# Recognition of an Acidilobus PaREP1/PaREP8 protein by a minibinder

An alanine near the end of a helix offered only a methyl group, yet both a helix and a loop of the starting binder converged on it. It belonged to the target, an archaeal PaREP1/PaREP8 family protein from Acidilobus, and its partner was an 82-residue minibinder. All structures and binding outcomes described here were predicted by computer, and none was measured.

Target sequence: MTPTTKYMELLKAAEDLVYSSRSAARTYHRWGREDAVKELRQIEELAASVVEAIASGRAEKLRDLYFEVTQVSVTYSRNRYADPRVSSSLLYMRNLLAEYAKS

Starting binder sequence: SPEAADVFAELRRHANRALLRYFRKRLRHAAGDDDLGDNEDEDEAFIRRASPESLREILRDMPDVDDPKMRRLKRKLEEALQ

Structure prediction before any mutation:
């Protein structure tokens, strides 16, 4: 996969995660699960930060985001109430971010 | 290389569109309307409905990117908060 293709795939993954986390938060809010809503807002903000780093050309921010996303991904994967689609999307974005942590 | 520069410009355009969609959705949510489109013509109506506190939060989070549509939205928020 070329470097530019990896950036485009990361952008798509991040944007998908923004909207899947917003959608899940709406559902959990309807169910009265505000603890889950807070967690999903954190995930949304991380995904939006990845989009912002790409848009502003600040590739060094992607390395910092990788470590933060990794921490949140581990925590979210252990949550028995985690939305499985969000959990999978978060892990996928984390795996794409790993390429930028190496440099 | 000129080919690499062209590809990065395309990537930036896609990323700027994604950011604009995101901040427009945040604006709609602040105005109590969560699922309407991303039509620029509706921004002013949503700005009027949203609380100044919510607008300040959106404006604080908006990046300074080289995109005319993002700059225009940012300016509208700034003007509303004067």

The binder's first helix lay across that alanine, A55, and a largely nonpolar target patch formed by Y7, M8, L11, V51 and I54. Farther along, it met the target's more polar E15, Y19 and E44. Each mutant was made from the working design, the best sequence up to that point, and compared with it.

## N16D

The binder's N16, in the first helix, only grazed target A55. As a result of N16D, predicted affinity decreased. The mutant could not be placed reliably on the target, but a charge beside a nonpolar surface may have been costly to strip of water.

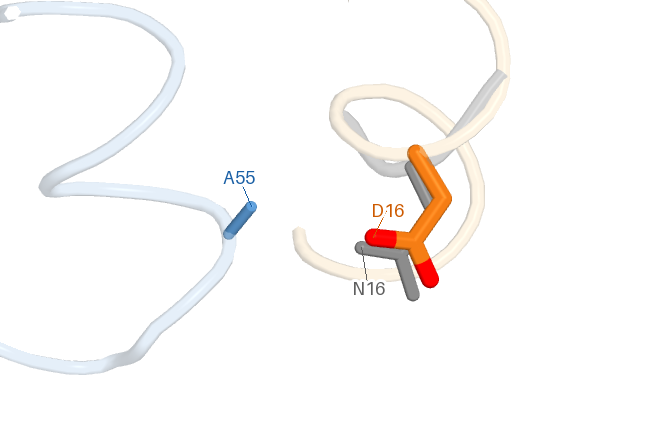
N16D near target A55, with the old side chain in gray, the new one in orange and the target in blue. Only one of the repeated predictions is pictured each time, with dashes for its possible hydrogen bonds; only those that persist from model to model count as bonds in the text.

## Y22N + P63I

Binder Y22 rested against target V18, E44 and A48 and hydrogen-bonded to E44, while P63, in a binder loop, lay on target E52. What the pair did to modelled binding was weaken it. No dependable complex emerged. Loss of the tyrosine's ring and hydroxyl was a plausible cause, although neither mutation was tested alone.

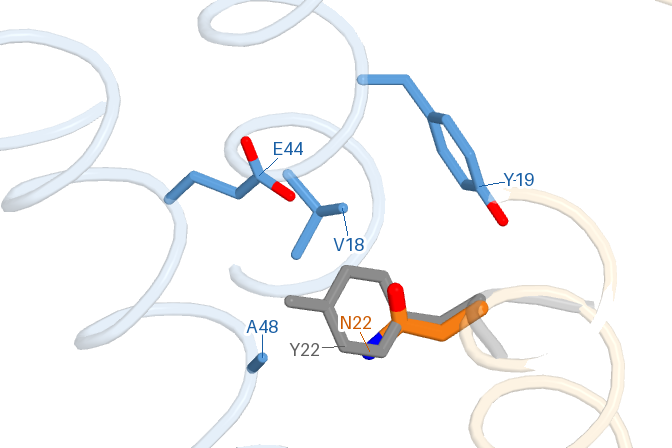
Y22N, overlaid on the earlier design's pose, with target V18, Y19, E44 and A48.

## R12L

In the binder's first helix, R12 leaned on target A55. Compared with the working design, R12L produced about equivalent predicted binding and was not kept. The leucine only brushed target I54 and A55, and binder F8 and A18 lost their respective contacts with target Y7 and E15. The arginine's charge therefore seemed dispensable.

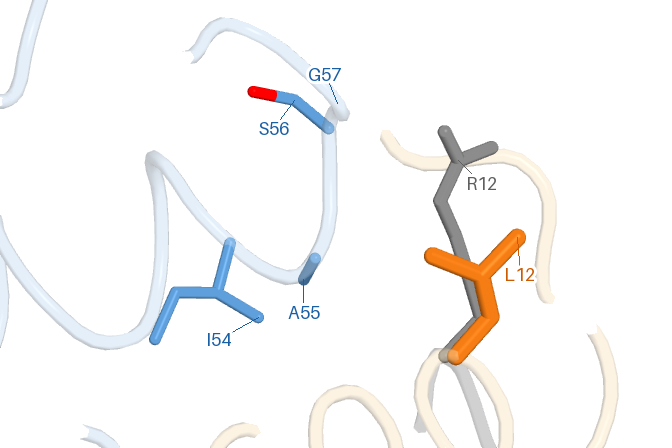
R12L beside target I54, A55, S56 and G57.

## L11E + A18E

Binder L11 nestled among target Y7, M8 and I54, and binder A18, two turns along, touched target E15. In a word, the prediction for the pair was worse. The bound geometry was uncertain, and either glutamate could have been responsible, one by entering a nonpolar patch and the other by facing a like charge.

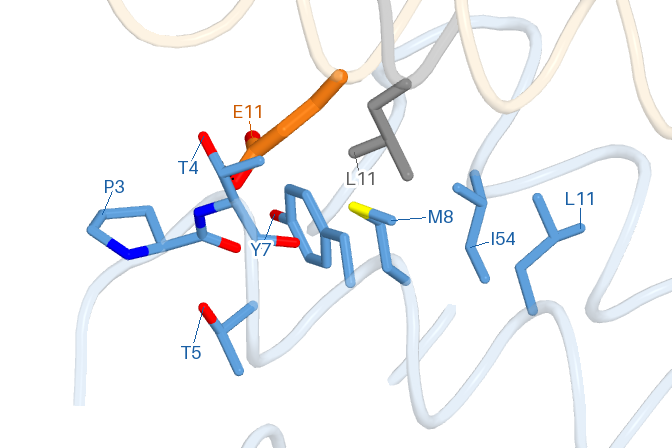
L11E amid target residues including Y7, M8, L11 and I54.

## L19A

Binder L19 spanned V51, E52 and A55 on a target helix. The L19A mutant was predicted to lose affinity. Its placement was unresolved, but a methyl group probably could not cover the surface that leucine had buried.

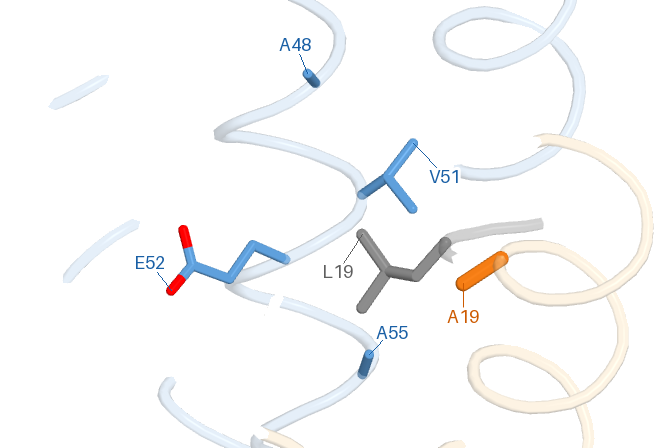
L19A opposite target A48, V51, E52 and A55.

## R21L

Binder R21 formed a salt bridge with target E15. With R21L, computed affinity fell, and the starting sequence remained the working design. No trustworthy structure resulted, though leucine presumably left the target's carboxylate without its partner.

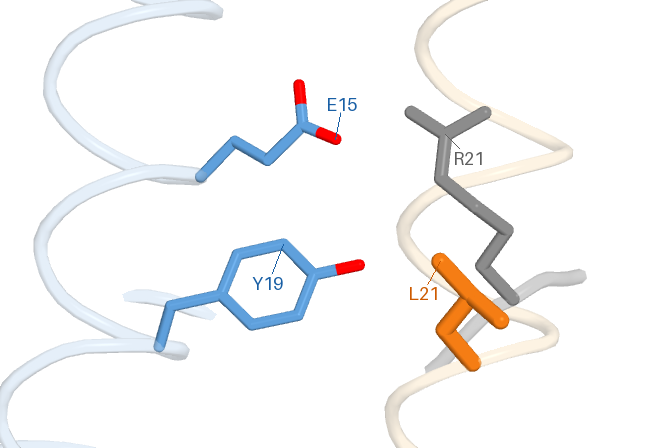
R21L with target E15 and Y19.

## F8M

Early in the binder's first helix, F8 lay against target Y7. The predicted effect of F8M was to strengthen binding, and the mutant became the working design. Methionine touched the same tyrosine, so the contacts alone did not explain the gain. Its flexible chain may have fitted the ring more easily than a rigid phenyl group did.

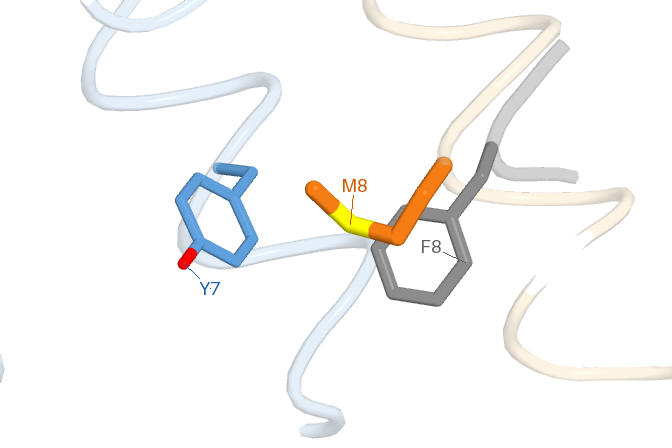
F8M next to target Y7.

## L11E

Binder L11, still seated against target Y7, M8 and I54, was now replaced on its own. Relative to the working design, L11E produced far looser modelled binding. No credible bound arrangement was found. This glutamate was harmful without A18E, most likely because the patch could not compensate for burying a charge.

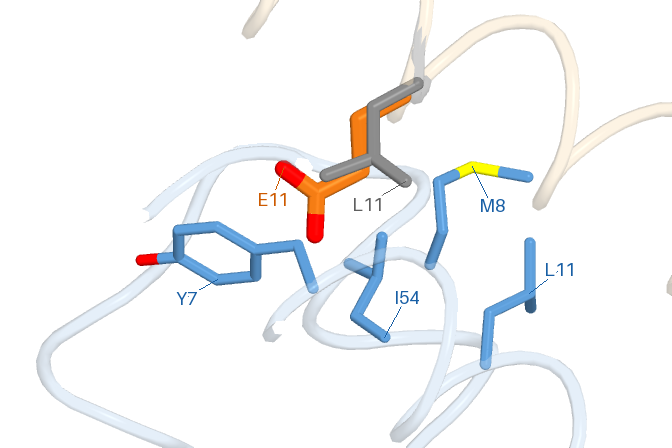
L11E, superimposed on the earlier design's pose, with target Y7, M8, L11 and I54.

## N16F

Binder N16, at the fringe of target A55, was exchanged for an aromatic residue. The computed verdict on N16F was far worse. The complex was too uncertain to read, but the ring may have been too bulky for the space between the helices.

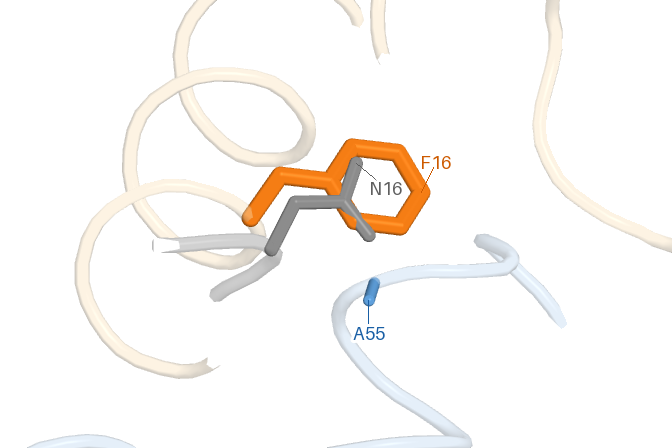
N16F near target A55.

## L19V

In the working design, binder L19 contacted target V51 and E52. The L19V mutant was expected to lose a great deal of affinity. It had no well-defined position on the target. Valine, like alanine, is nonpolar but shorter than leucine, which suggested that reach mattered here, and its early branching also suits a helix less well.

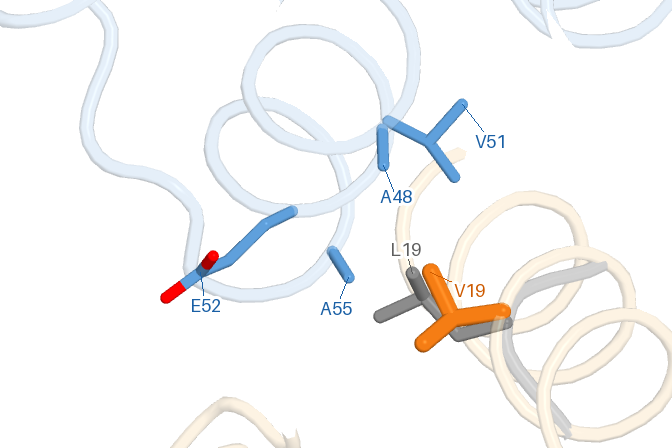
L19V, laid onto the earlier design's pose, with target A48, V51, E52 and A55.

## L19Q

The same binder leucine, lying over target V51 and E52, was next changed to a polar residue. As a result of L19Q, predicted affinity decreased, though less steeply than with valine. Glutamine retained both contacts. It apparently had the necessary length, while its amide made a poorer partner for the target's valine.

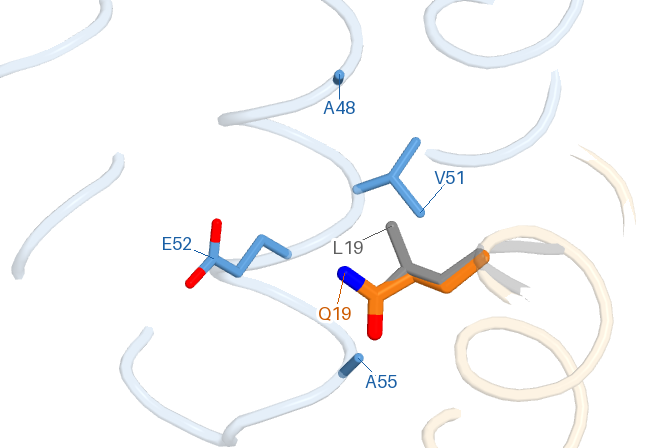
L19Q facing target A48, V51, E52 and A55.

## R21N

Binder R21, the ionic partner of target E15, was shortened to a neutral amide. What R21N did to computed binding was weaken it. The salt bridge disappeared, and asparagine merely skimmed target Y19. Together with R21L, this implied a need for arginine's charge and reach.

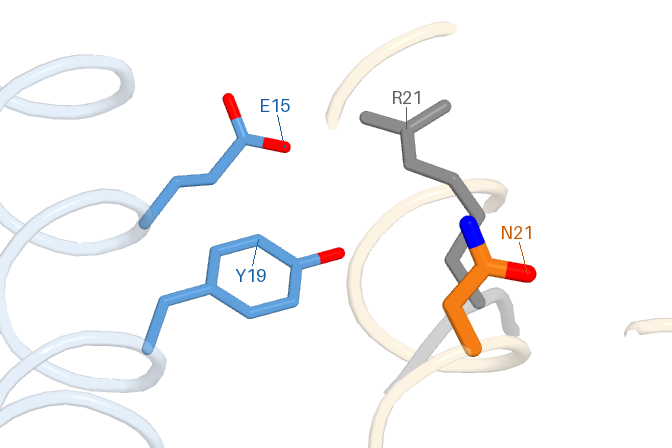
R21N with target E15 and Y19.

## R26M

Late in the first helix, binder R26 stood close to another positive residue, target R22. Compared with the working design, R26M produced far looser predicted binding. No reliable complex was obtained, and the earlier contacts did not explain the loss, since removing a repulsion would ordinarily help. The arginine may have supported the binder's own fold.

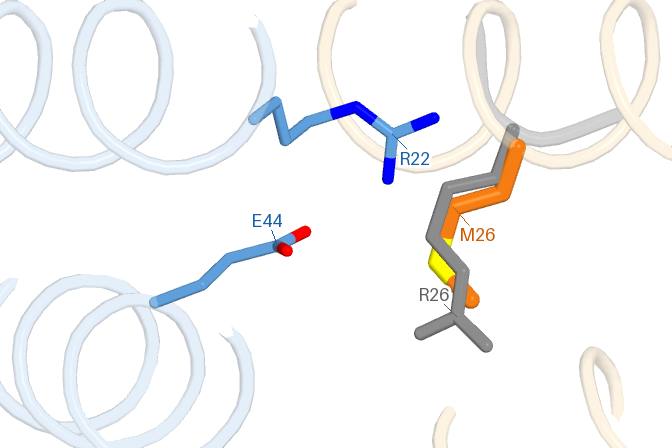
R26M with target R22 and E44.

## L36E

L36 sat in a binder loop and made no lasting contact with the target. In a word, the prediction for L36E was better, and the mutation was carried forward alongside F8M. The glutamate made no lasting contact either, leaving the gain unexplained by the interface. A charged residue may simply have suited the loop better.

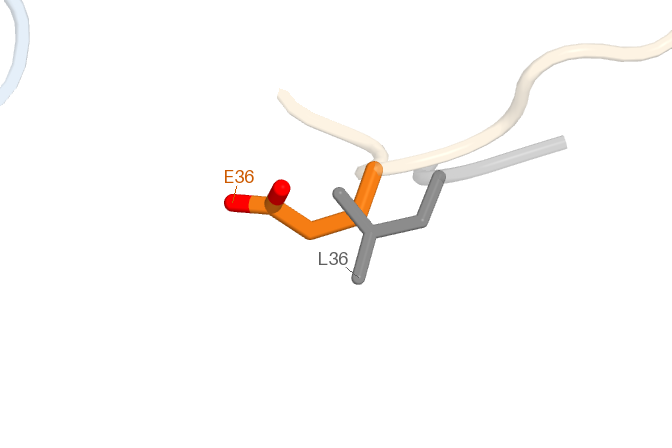
L36E, with no target residue near enough to be drawn.

## K25R

Binder K25 lay against target Y19. The K25R mutant, though unchanged in charge, was predicted to lose much of its affinity. Arginine kept the tyrosine contact and also pressed against target R22, so the longer side chain may have brought two positive groups too close.

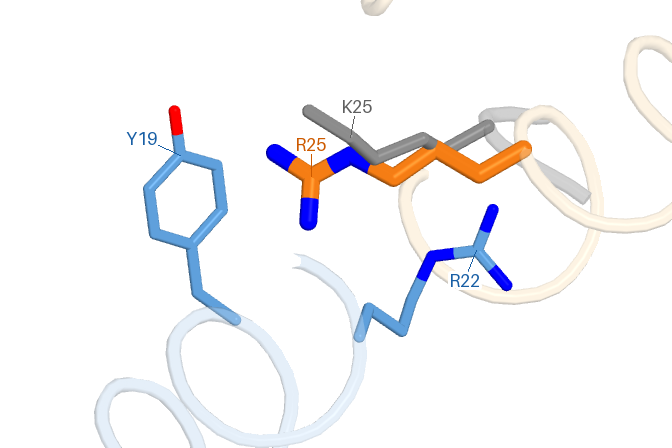
K25R beside target Y19 and R22.

## H29E

Near the end of the binder's first helix, H29 made only glancing contact with target R22. With H29E, modelled affinity increased, and the mutation joined the working design. The glutamate formed salt bridges with target R22 and R26, while binder M8 regained a contact with target Y7 that had lapsed. Charge complementarity with the two arginines was the likeliest source of the gain.

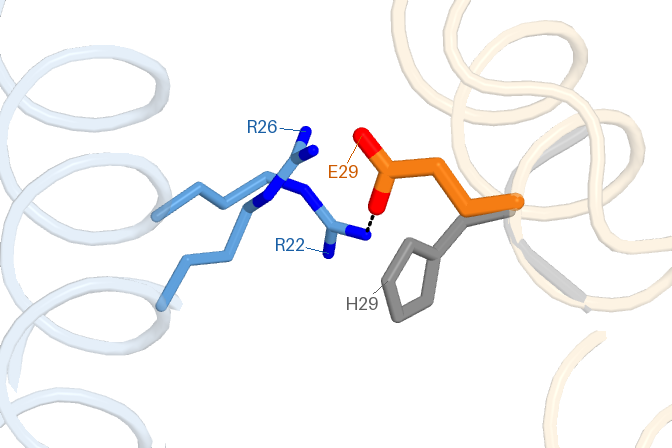
H29E with target R22 and R26.

## M8G

Binder M8, resting on target Y7, was stripped of its side chain. What M8G did to predicted binding was leave it about as it was, and methionine stayed. Glycine had no persistent target contact, but binder V7 shifted from target T4 to target Y7 and G57, perhaps making up for its missing neighbor.

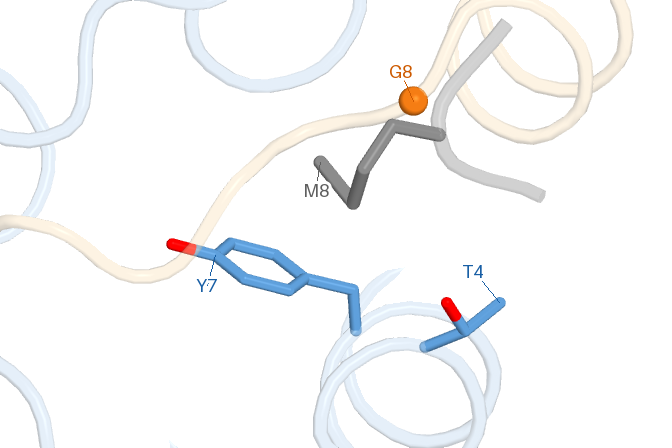
M8G near target T4 and Y7.

## L11V + N16I

Binder L11 touched target Y7, M8 and I54, whereas binder N16 scarcely reached target A55. Compared with the working design, the pair produced tighter computed binding, and both mutations were kept. Valine held on to target Y7 and M8 but gave up I54, and isoleucine settled against target A55. Isoleucine may have filled that gap without the charge of aspartate or the bulk of phenylalanine, but the credit could not be divided between the two mutations.

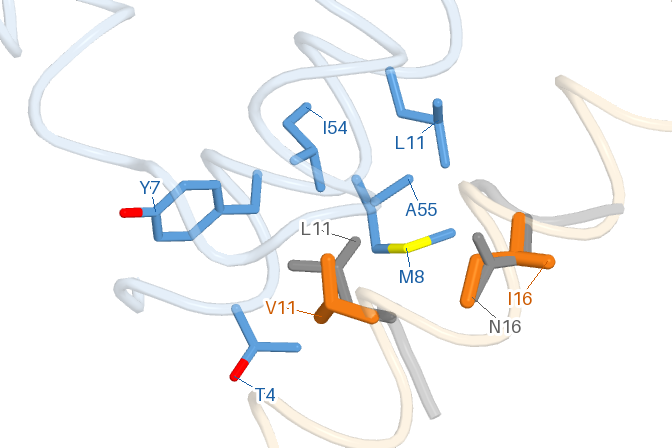
L11V + N16I with target T4, Y7, M8, L11, I54 and A55.

## F8M + L11V + N16I + H29E + L36E

The best design of the series combined these five mutations and was predicted to bind far better than the starting sequence, with a confidently modelled interface.

Final binder sequence: SPEAADVMAEVRRHAIRALLRYFRKRLREAAGDDDEGDNEDEDEAFIRRASPESLREILRDMPDVDDPKMRRLKRKLEEALQ

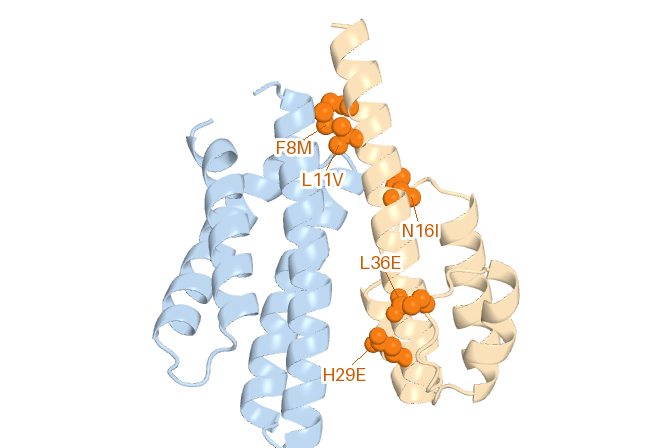
The whole final complex, with the target in pale blue, the binder in pale orange and side chains that differ from the start as orange spheres.

## What the predictions favored

The predictions favored a long binder helix with a nonpolar face over target Y7, M8, L11, V51, I54 and A55. On that face, position 19 did best with leucine, and position 11 called for an aliphatic residue, with valine there and isoleucine at 16 the best combination tried. Binder positions 8 and 12 were more forgiving, although methionine was preferred to phenylalanine at 8. Binder A15 and Y22 stayed in close contact with the target, but neither was varied alone.

Farther along the helix, predicted binding depended on well-placed charges: arginine at binder position 21 opposite target E15, and glutamate at 29 opposite target R22 and R26. The predictions also favored keeping binder K25 and R26, and placing glutamate at loop position 36, away from the interface.

The binder changes to avoid, by the same predictions, were a negative charge at 11 or 16, a bulky ring at 16, a shorter or polar side chain at 19, a neutral residue at 21 or 26, and arginine in place of lysine at 25.